Minibinder design against a UspA domain-containing protein

The target was a UspA domain-containing protein from unclassified Candidatus Altiarchaeales.

Target sequence: MAINTIICATKGSKGCKIAEDKAIEIAKENNSKLIFLYVIDTKFMEKARGGGGWAKDDAVSGLKNIGGVIIDIAKEKAIEMGMSPDDVLTEERNGDIASQIKNSAEEHNADLVVIGHPESDAGFLERHLISKEGTESFVKRLKEKIGCEVMIV

Starting binder: PSSSEIYALFFLAMQIAEDAENKNDDPNSPKNILLRELADDFSDLFARFKKEEEEDEGGGGSEEILEKIKKLLRIFIKAI

Backbone model:
């Protein structure tokens, strides 16, 4: 089975770093293109804005800057581990996390999506992304939506 | 970047730093000391930004502050 394109969805948590390592290993074994994807969750933005008084666009911009740093670090790691820079891409999307992972997988014709286990770290981002839906429900919804292999590390 | 964007980024960075502190570990572990020092660095940078904005200092100060925030975020993300 050919694994030509891999998407690794990451938010920089400890569990996501394990998934990044696994995605890099698989990409190197298969000479795959690897895309590190950060999804800005619009439901998280609504909750974060609750009593905060920020404009929605400013909160999105702040998360884009954080996400940019996260996926740049992942790309640097992939290159340090031996991948060609031409084979490693970064992408940011915003919206429903499962839907945007699906959309990215479809646009890039991904053969494999690698994600970290949602409960691997306890933190602000993880609490707001996971607690709204629950871990089992999120994983089930993601696997049902995506038309390629999904690996949860 | 607008000043509103910078305020939002500082708030989100500070929330991430507060949430990353491992309350189950020794508060004096090297990791927790580093995380607190990084949180203090964010707070100091934010205080400087507020002071410069209040004094209406011109020039590309907000872009420089954004790059410093990104540098601190990079160190922080690698540490957790």
């Amino acid at each position: 089975m050919a694994i030509n394109t891999i998407i690794c969805a990451t938010k920089g948590s400890k569990g996501c770093k394990i998934a990044e390592d696994k995605a890099i290993e698989i990409a190197k074994e298969n000479n795959s293109k690897l895309i590190f994807l950060y999804v800005i969750d619009t439901k998280f933005m609504e909750k974060a804005r609750g009593g905060g008084g920020w404009a929605k666009d400013d909160a999105v911009s702040g998360l884009k800057n954080i996400g940019g740093v996260i996926i740049d670090i992942a790309k640097e790691k992939a290159i340090e581990m031996g991948m060609s820079p031409d084979d490693v891409l970064t992408e940011e999307r915003n919206g429903d996390i499962a839907s945007q992972i699906k959309n990215s997988a479809e646009e890039h014709n991904a053969d494999l999506v690698v994600i970290g286990h949602p409960e691997s770290d306890a933190g602000f981002l993880e609490r707001h992304l996971i607690s709204k839906e629950g871990t089992e429900s999120f994983v089930k919804r993601l696997k049902e939506k995506i038309g390629c292999e999904v690996m949860i590390v | 970047p607008s000043s509103s964007e910078i305020y939002a980024l500082f708030f989100l960075a500070m929330q991430i730093a507060e949430d990353a502190e491992n309350k189950n570990d020794d508060p004096n572990s090297p990791k927790n000391i580093l995380l607190r020092e990084l949180a203090d660095d964010f707070s100091d940078l934010f205080a400087r930004f507020k002071k410069e904005e209040e004094e209406d200092e011109g020039g590309g100060g907000s872009e420089e502050i954004l790059e410093k925030i990104k540098k601190l975020l990079r160190i922080f993300i690698k540490a957790i």

All structures and binding outcomes were computational predictions; none was measured experimentally.

Step 1. Leu73→Arg replaced a leucine in the binder's third helix that rested on target Ile66 and Val69. Following this substitution, the target was predicted to be bound less well than by the parent, the best design so far, which was kept. No reliable binding arrangement emerged, probably because a charge suited this hydrophobic patch poorly.

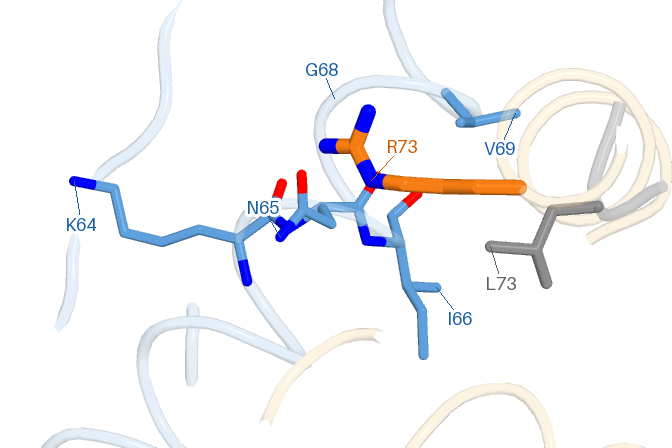
Leu73→Arg overlaid on the parent's pose, with the old side chain gray, the new one orange and target residues, including Ile66 and Val69, blue. Here and below, any dashes link polar atoms that lie close in one sampled model; the description keeps to bonds found in a majority of the models.

Step 2. Arg74→Glu reversed the charge of a third-helix residue that lay across target Val69 and Ile73 and formed a salt bridge with Glu76. Predicted binding trailed that of the parent, and the variant was dropped. Its placement was uncertain, but repulsion from target Glu76 was a likely cause.

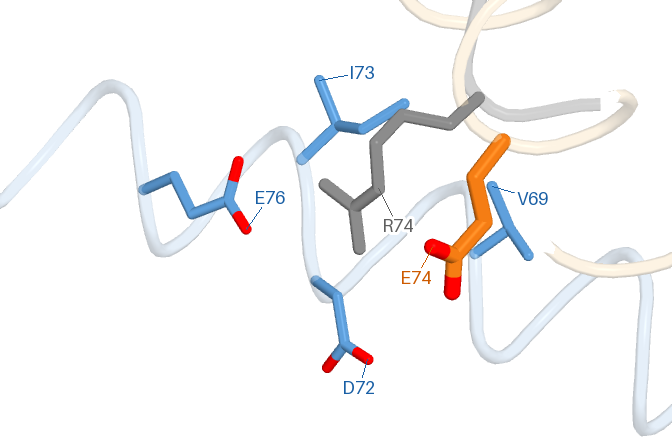
Arg74→Glu overlaid on the parent's pose, near target Val69, Ile73 and Glu76.

Step 3. Leu9→Gln/Asp19→Trp/Lys70→Ser altered the first and third helices. Leu9 had touched target Gly62, Asn65 and Ile66; Asp19 had met target Gly123, hydrogen-bonded to the Phe124 backbone and paired with Arg127; Lys70 had touched target Val69 and hydrogen-bonded to Asn65. With these in place, the binder was predicted to underperform the parent, which stayed. No dependable complex was obtained, and the lost hydrophobic and polar contacts could each have contributed.

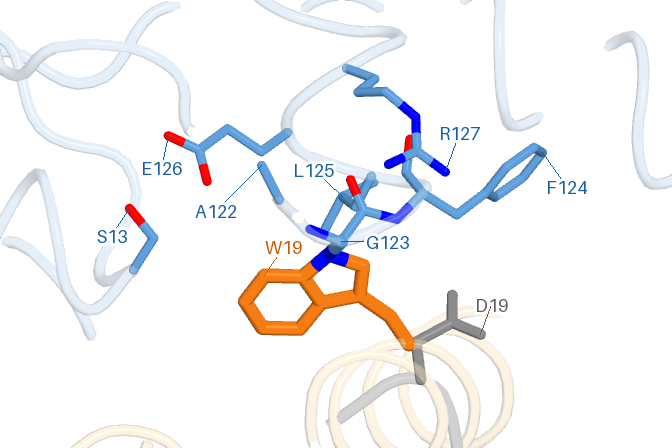
Asp19→Trp near target Gly123, Phe124 and Arg127.

Step 4. Asp19→Tyr/Arg74→Gln neutralized the binder's salt-bridge partners for target Arg127 and Glu76. Following these substitutions, weaker binding was predicted, and neither was kept. The geometry was unresolved; losing both charge pairs was a plausible explanation, though their shares could not be separated.

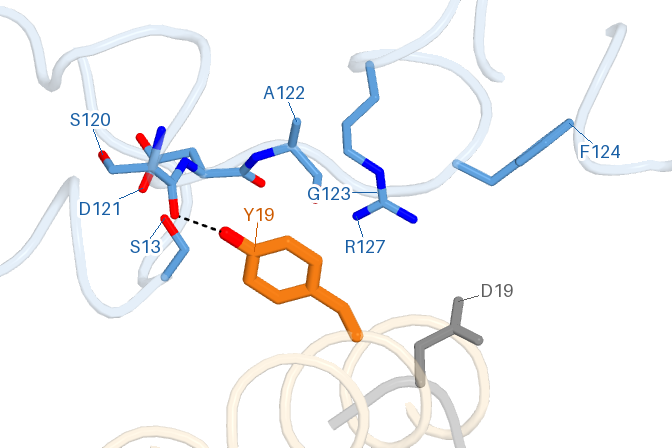
Asp19→Tyr near target Ala122, Phe124 and Arg127.

Step 5. Gln15→Gly removed a first-helix side chain that leaned on target Phe124. Predicted binding far surpassed that of the parent, and this variant replaced it. Gly15 only grazed Phe124, while binder Ile80 gained contact with target Ser13 and binder Glu5 lost its hydrogen bond to target Ser61. Glutamine may have crowded the aromatic ring, but the contacts did not explain so large a gain.

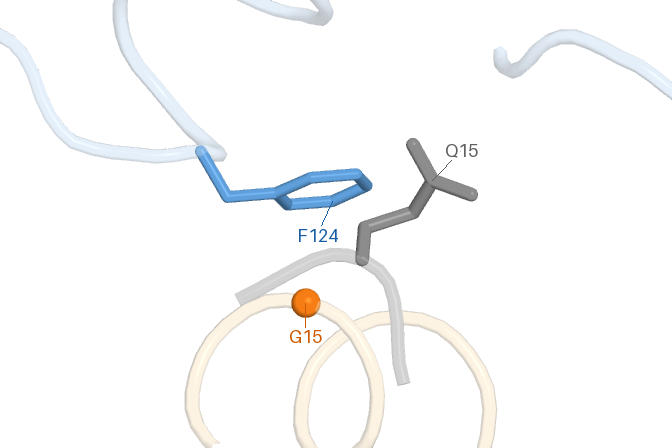
Gln15→Gly beside target Phe124.

Step 6. Glu5→Gln/Leu12→Met/Ile16→Met changed the first helix. Glu5 had touched target Ser61 and the like-charged Asp58; Leu12 had touched target Gly62, Leu63 and Ile66; Ile16 had also met Ile66. With all three in place, the binder was predicted to outbind the parent and succeeded it. Gln5 kept its neighbors without the charge, Met12 additionally reached target Trp54, Ala59, Leu125 and Leu129, and Met16 added target Phe124 and Leu125. Elsewhere, binder Leu73 regained target Val69, while binder Asp19 and Ile80 left target Gly123 and Ser13. The flexible methionines probably filled the hydrophobic surface better, although this step isolated no single substitution.

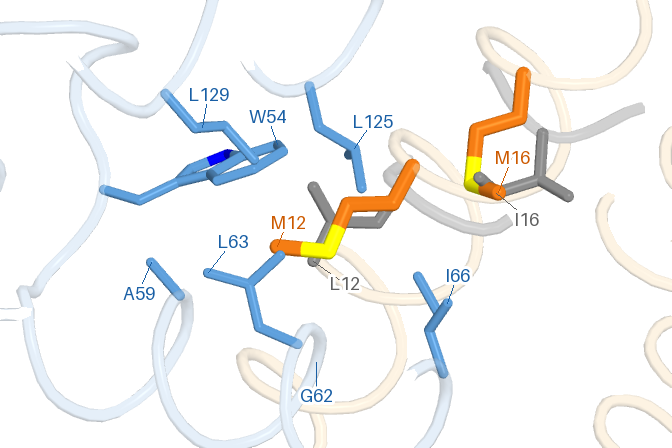
Leu12→Met/Ile16→Met near target Trp54, Ala59, Ile66 and Leu125.

Step 7. Ser4→Thr/Leu9→Ser/Ile77→Asn involved both contacting helices. Ser4 had hydrogen-bonded to target Asp58, and Leu9 had covered target Gly62, Asn65 and Ile66. Ile77 had nestled against target Val69, Ile70 and Ile73, its backbone hydrogen-bonded to Lys17. Following these substitutions, far weaker binding was predicted, and the parent remained. The binder could not be placed reliably, perhaps because two hydrophobic contacts had become polar.

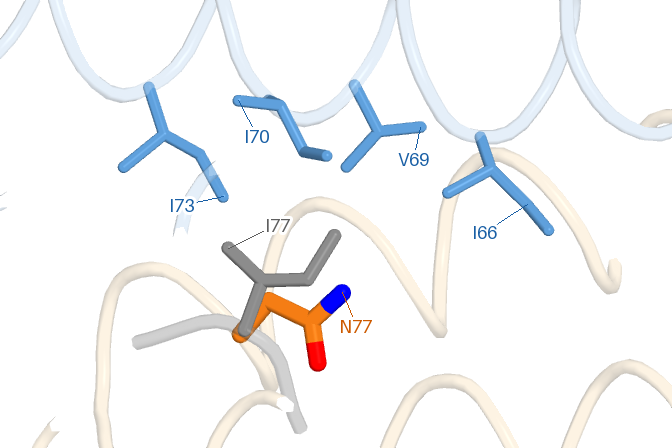
Ile77→Asn overlaid on the parent's pose, near target Val69, Ile70 and Ile73.

Step 8. Ser2→Ile/Ser4→Asp replaced a loop serine that brushed target Asp58 and the helical serine hydrogen-bonded to it. Predicted binding fell far behind that of the parent, and both were discarded. No convincing pose emerged; an aspartate at position 4 may have been repelled by target Asp58.

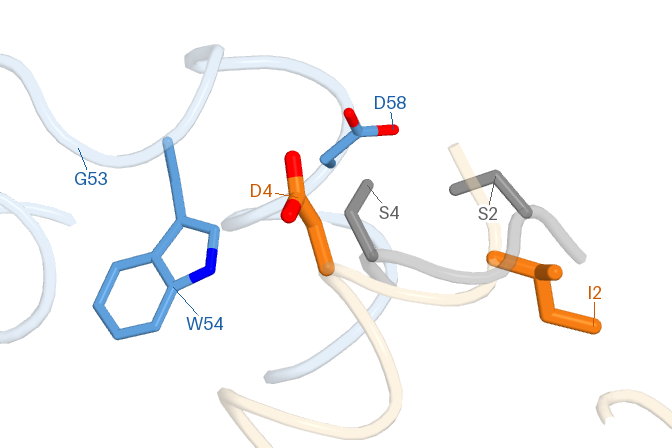
Ser2→Ile/Ser4→Asp near target Gly53, Trp54 and Asp58.

Step 9. Ser2→Phe changed only the loop serine at the fringe of target Asp58. With it in place, the binder was predicted to underperform the parent, which was retained. Phe2 found no lasting partner on the target, so the contacts left the decline unexplained.

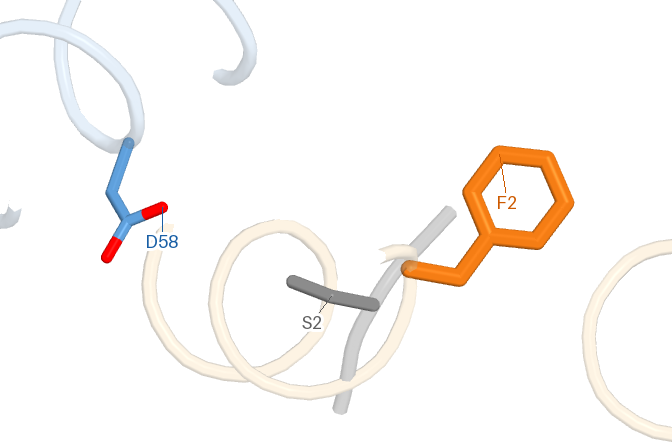
Ser2→Phe with target Asp58.

Step 10. Phe11→Glu/Asn24→Gln replaced a first-helix ring lying against target Trp54 and Phe124, and a loop residue without consistent target contact. Following these substitutions, stronger binding was predicted, and both were carried forward. Glu11 stayed against Trp54 and gained a hydrogen bond to it, while Gln24 remained unengaged. A carboxylate can accept a bond from the indole NH, making Glu11 the likelier contributor, though it was not tested alone.

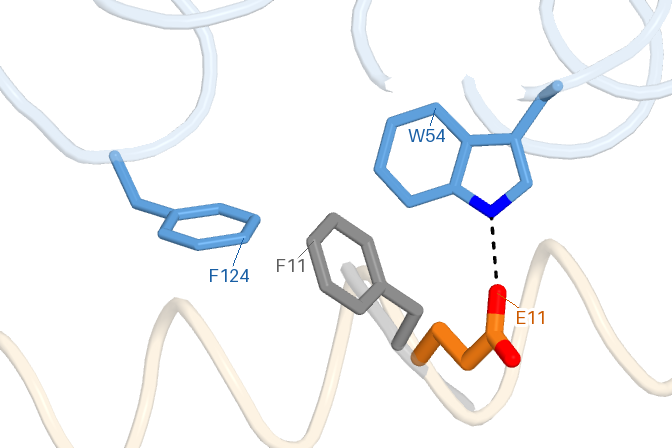
Phe11→Glu beside target Trp54 and Phe124.

Step 11. Leu73→Phe put an aromatic ring where leucine met target Ile66 and Val69. Predicted binding trailed the parent's by a wide margin, and the variant was set aside without a trustworthy pose. Together with step 1, this suggested that the site required leucine's size and shape as well as hydrophobicity.

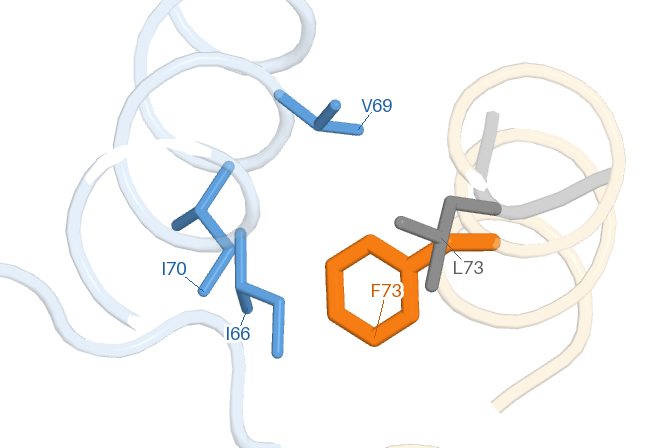
Leu73→Phe near target Ile66, Val69 and Ile70.

Step 12. Met12→Leu restored the original residue where methionine spanned target Trp54, Ala59, Gly62, Leu63, Ile66 and Leu125. With leucine back, the binder was predicted to underperform the parent, so methionine stayed. Leu12 missed Ala59 and Leu125, and binder Ile77 lost target Val69. This isolated reversal supported a contribution from Met12 in step 6, probably through its longer reach.

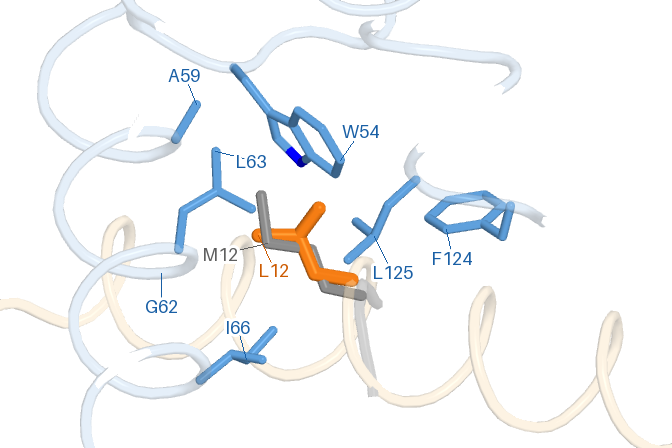
Met12→Leu among target Trp54, Ala59, Leu63, Ile66 and Leu125.

Step 13. Arg74→Val shortened the side chain that crossed target Val69 and Ile73 to pair with Glu76. Following this substitution, far weaker binding was predicted, and arginine was retained. The binder adopted a different pose, with Val74 making no persistent target contact. As in steps 2 and 4, losing a long, positive side chain seemed to matter.

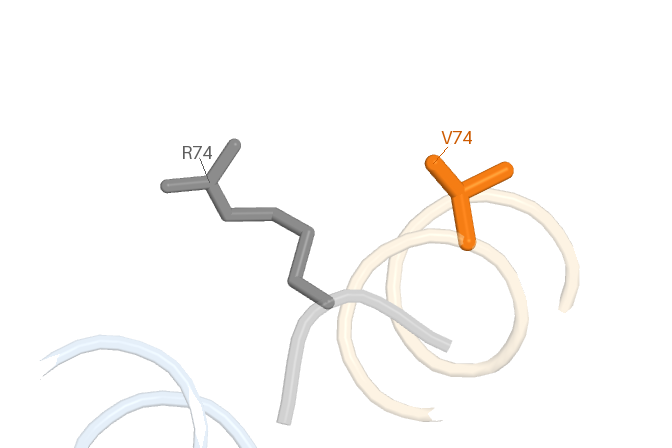
Arg74→Val with the parent overlaid on the new pose and no target residue near enough to draw.

Step 14. Gln5→Glu/Leu66→Phe/Leu73→Met changed binder Gln5, against target Asp58 and Ser61; third-helix Leu66, skimming target Asn65; and Leu73, on target Ile66 and Val69. Predicted binding lagged far behind the parent's, and none was adopted. Glu5 hydrogen-bonded to Ser61 but brought negative charge near Asp58, Phe66 rested on Asn65, and Met73 kept only Ile66. Binder Lys70 lost target Val69 and its hydrogen bond to Asn65. Disturbed third-helix packing was a plausible cause, though no substitution was isolated.

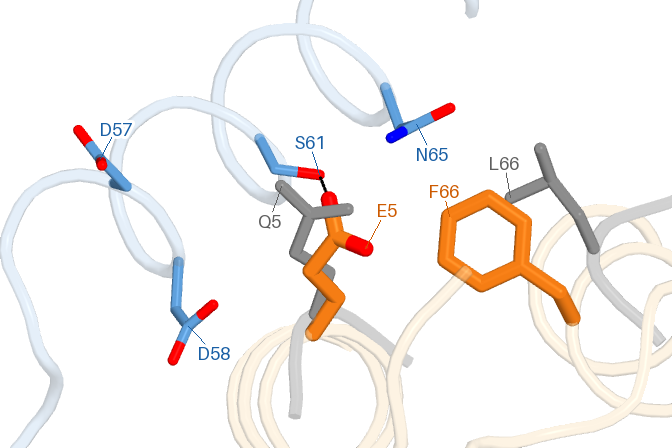
Gln5→Glu/Leu66→Phe near target Asp58, Ser61 and Asn65.

Step 15. Gln5→Glu/Ala8→Val/Arg74→Lys changed Gln5, beside target Asp58 and Ser61; first-helix Ala8, against target Trp54 and Asp58; and Arg74, paired with target Glu76. With these in place, the binder was predicted to roughly match the parent, which was kept. Glu5 and Val8 retained the same neighbors, with Glu5 again near a like charge. Lys74 preserved the salt bridge and the contacts with target Val69 and Ile73, suggesting that either long cation could serve, although opposing effects might have cancelled.

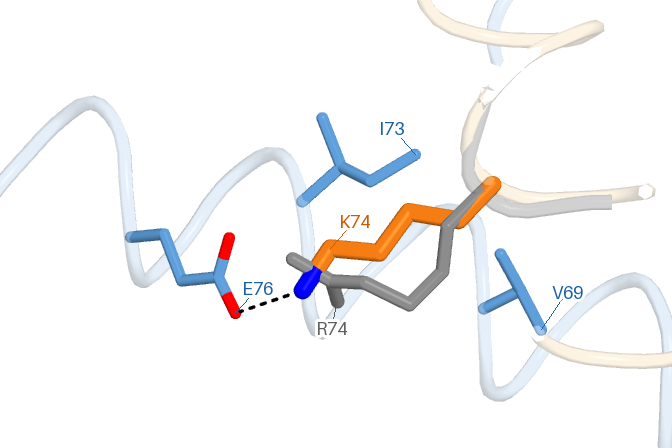
Arg74→Lys beside target Val69, Ile73 and Glu76.

Step 16. Ile77→Thr placed a smaller, hydroxyl-bearing residue where isoleucine touched target Val69, Ile70 and Ile73. Following this substitution, far weaker binding was predicted, and the parent stood. The complex was poorly defined. Consistent with asparagine in step 7, a polar side chain probably covered this hydrophobic patch inadequately.

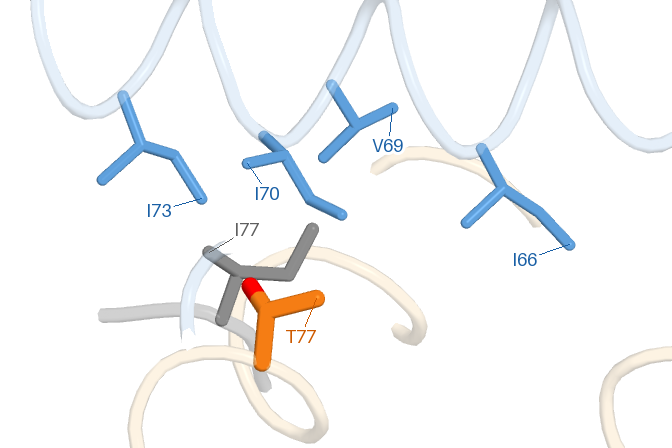
Ile77→Thr near target Val69, Ile70 and Ile73.

The best design came from step 10 and carried Glu5→Gln/Phe11→Glu/Leu12→Met/Gln15→Gly/Ile16→Met/Asn24→Gln. It was predicted to bind far better than the starting binder, through a confidently modelled interface.

Final binder: PSSSQIYALFEMAMGMAEDAENKQDDPNSPKNILLRELADDFSDLFARFKKEEEEDEGGGGSEEILEKIKKLLRIFIKAI

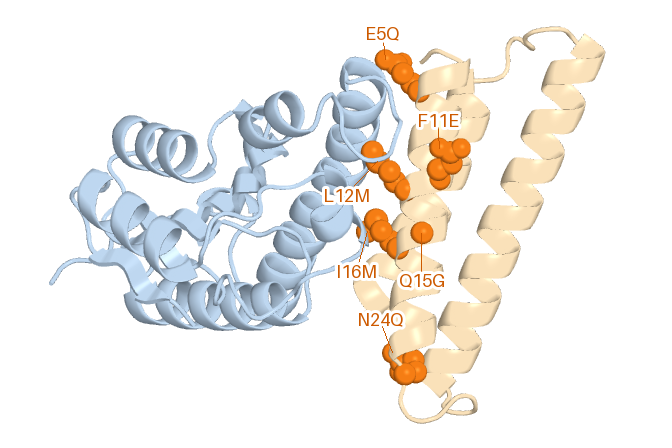
The final complex, with the target pale blue, the binder pale orange and side chains differing from the start as orange spheres.

The predictions favored two binder helices covering the hydrophobic surface around target Ile66, Val69 and Leu125. The clearest preferences were flexible methionine at binder position 12, glycine over glutamine at 15, leucine at 73 and isoleucine at 77, plus a long positive side chain at 74 facing target Glu76. Leu9 and Met16 completed the core but were varied only in combinations. The same caution applied to the polar rim, where binder Ser4, Glu11, Asp19 and Lys70 engaged target Asp58, Trp54, Arg127 and Asn65, respectively. The predictions disfavored charge or aromatic bulk at binder position 73, polar residues at 77, loss of the positive charge at 74 and bulky hydrophobic residues at 2.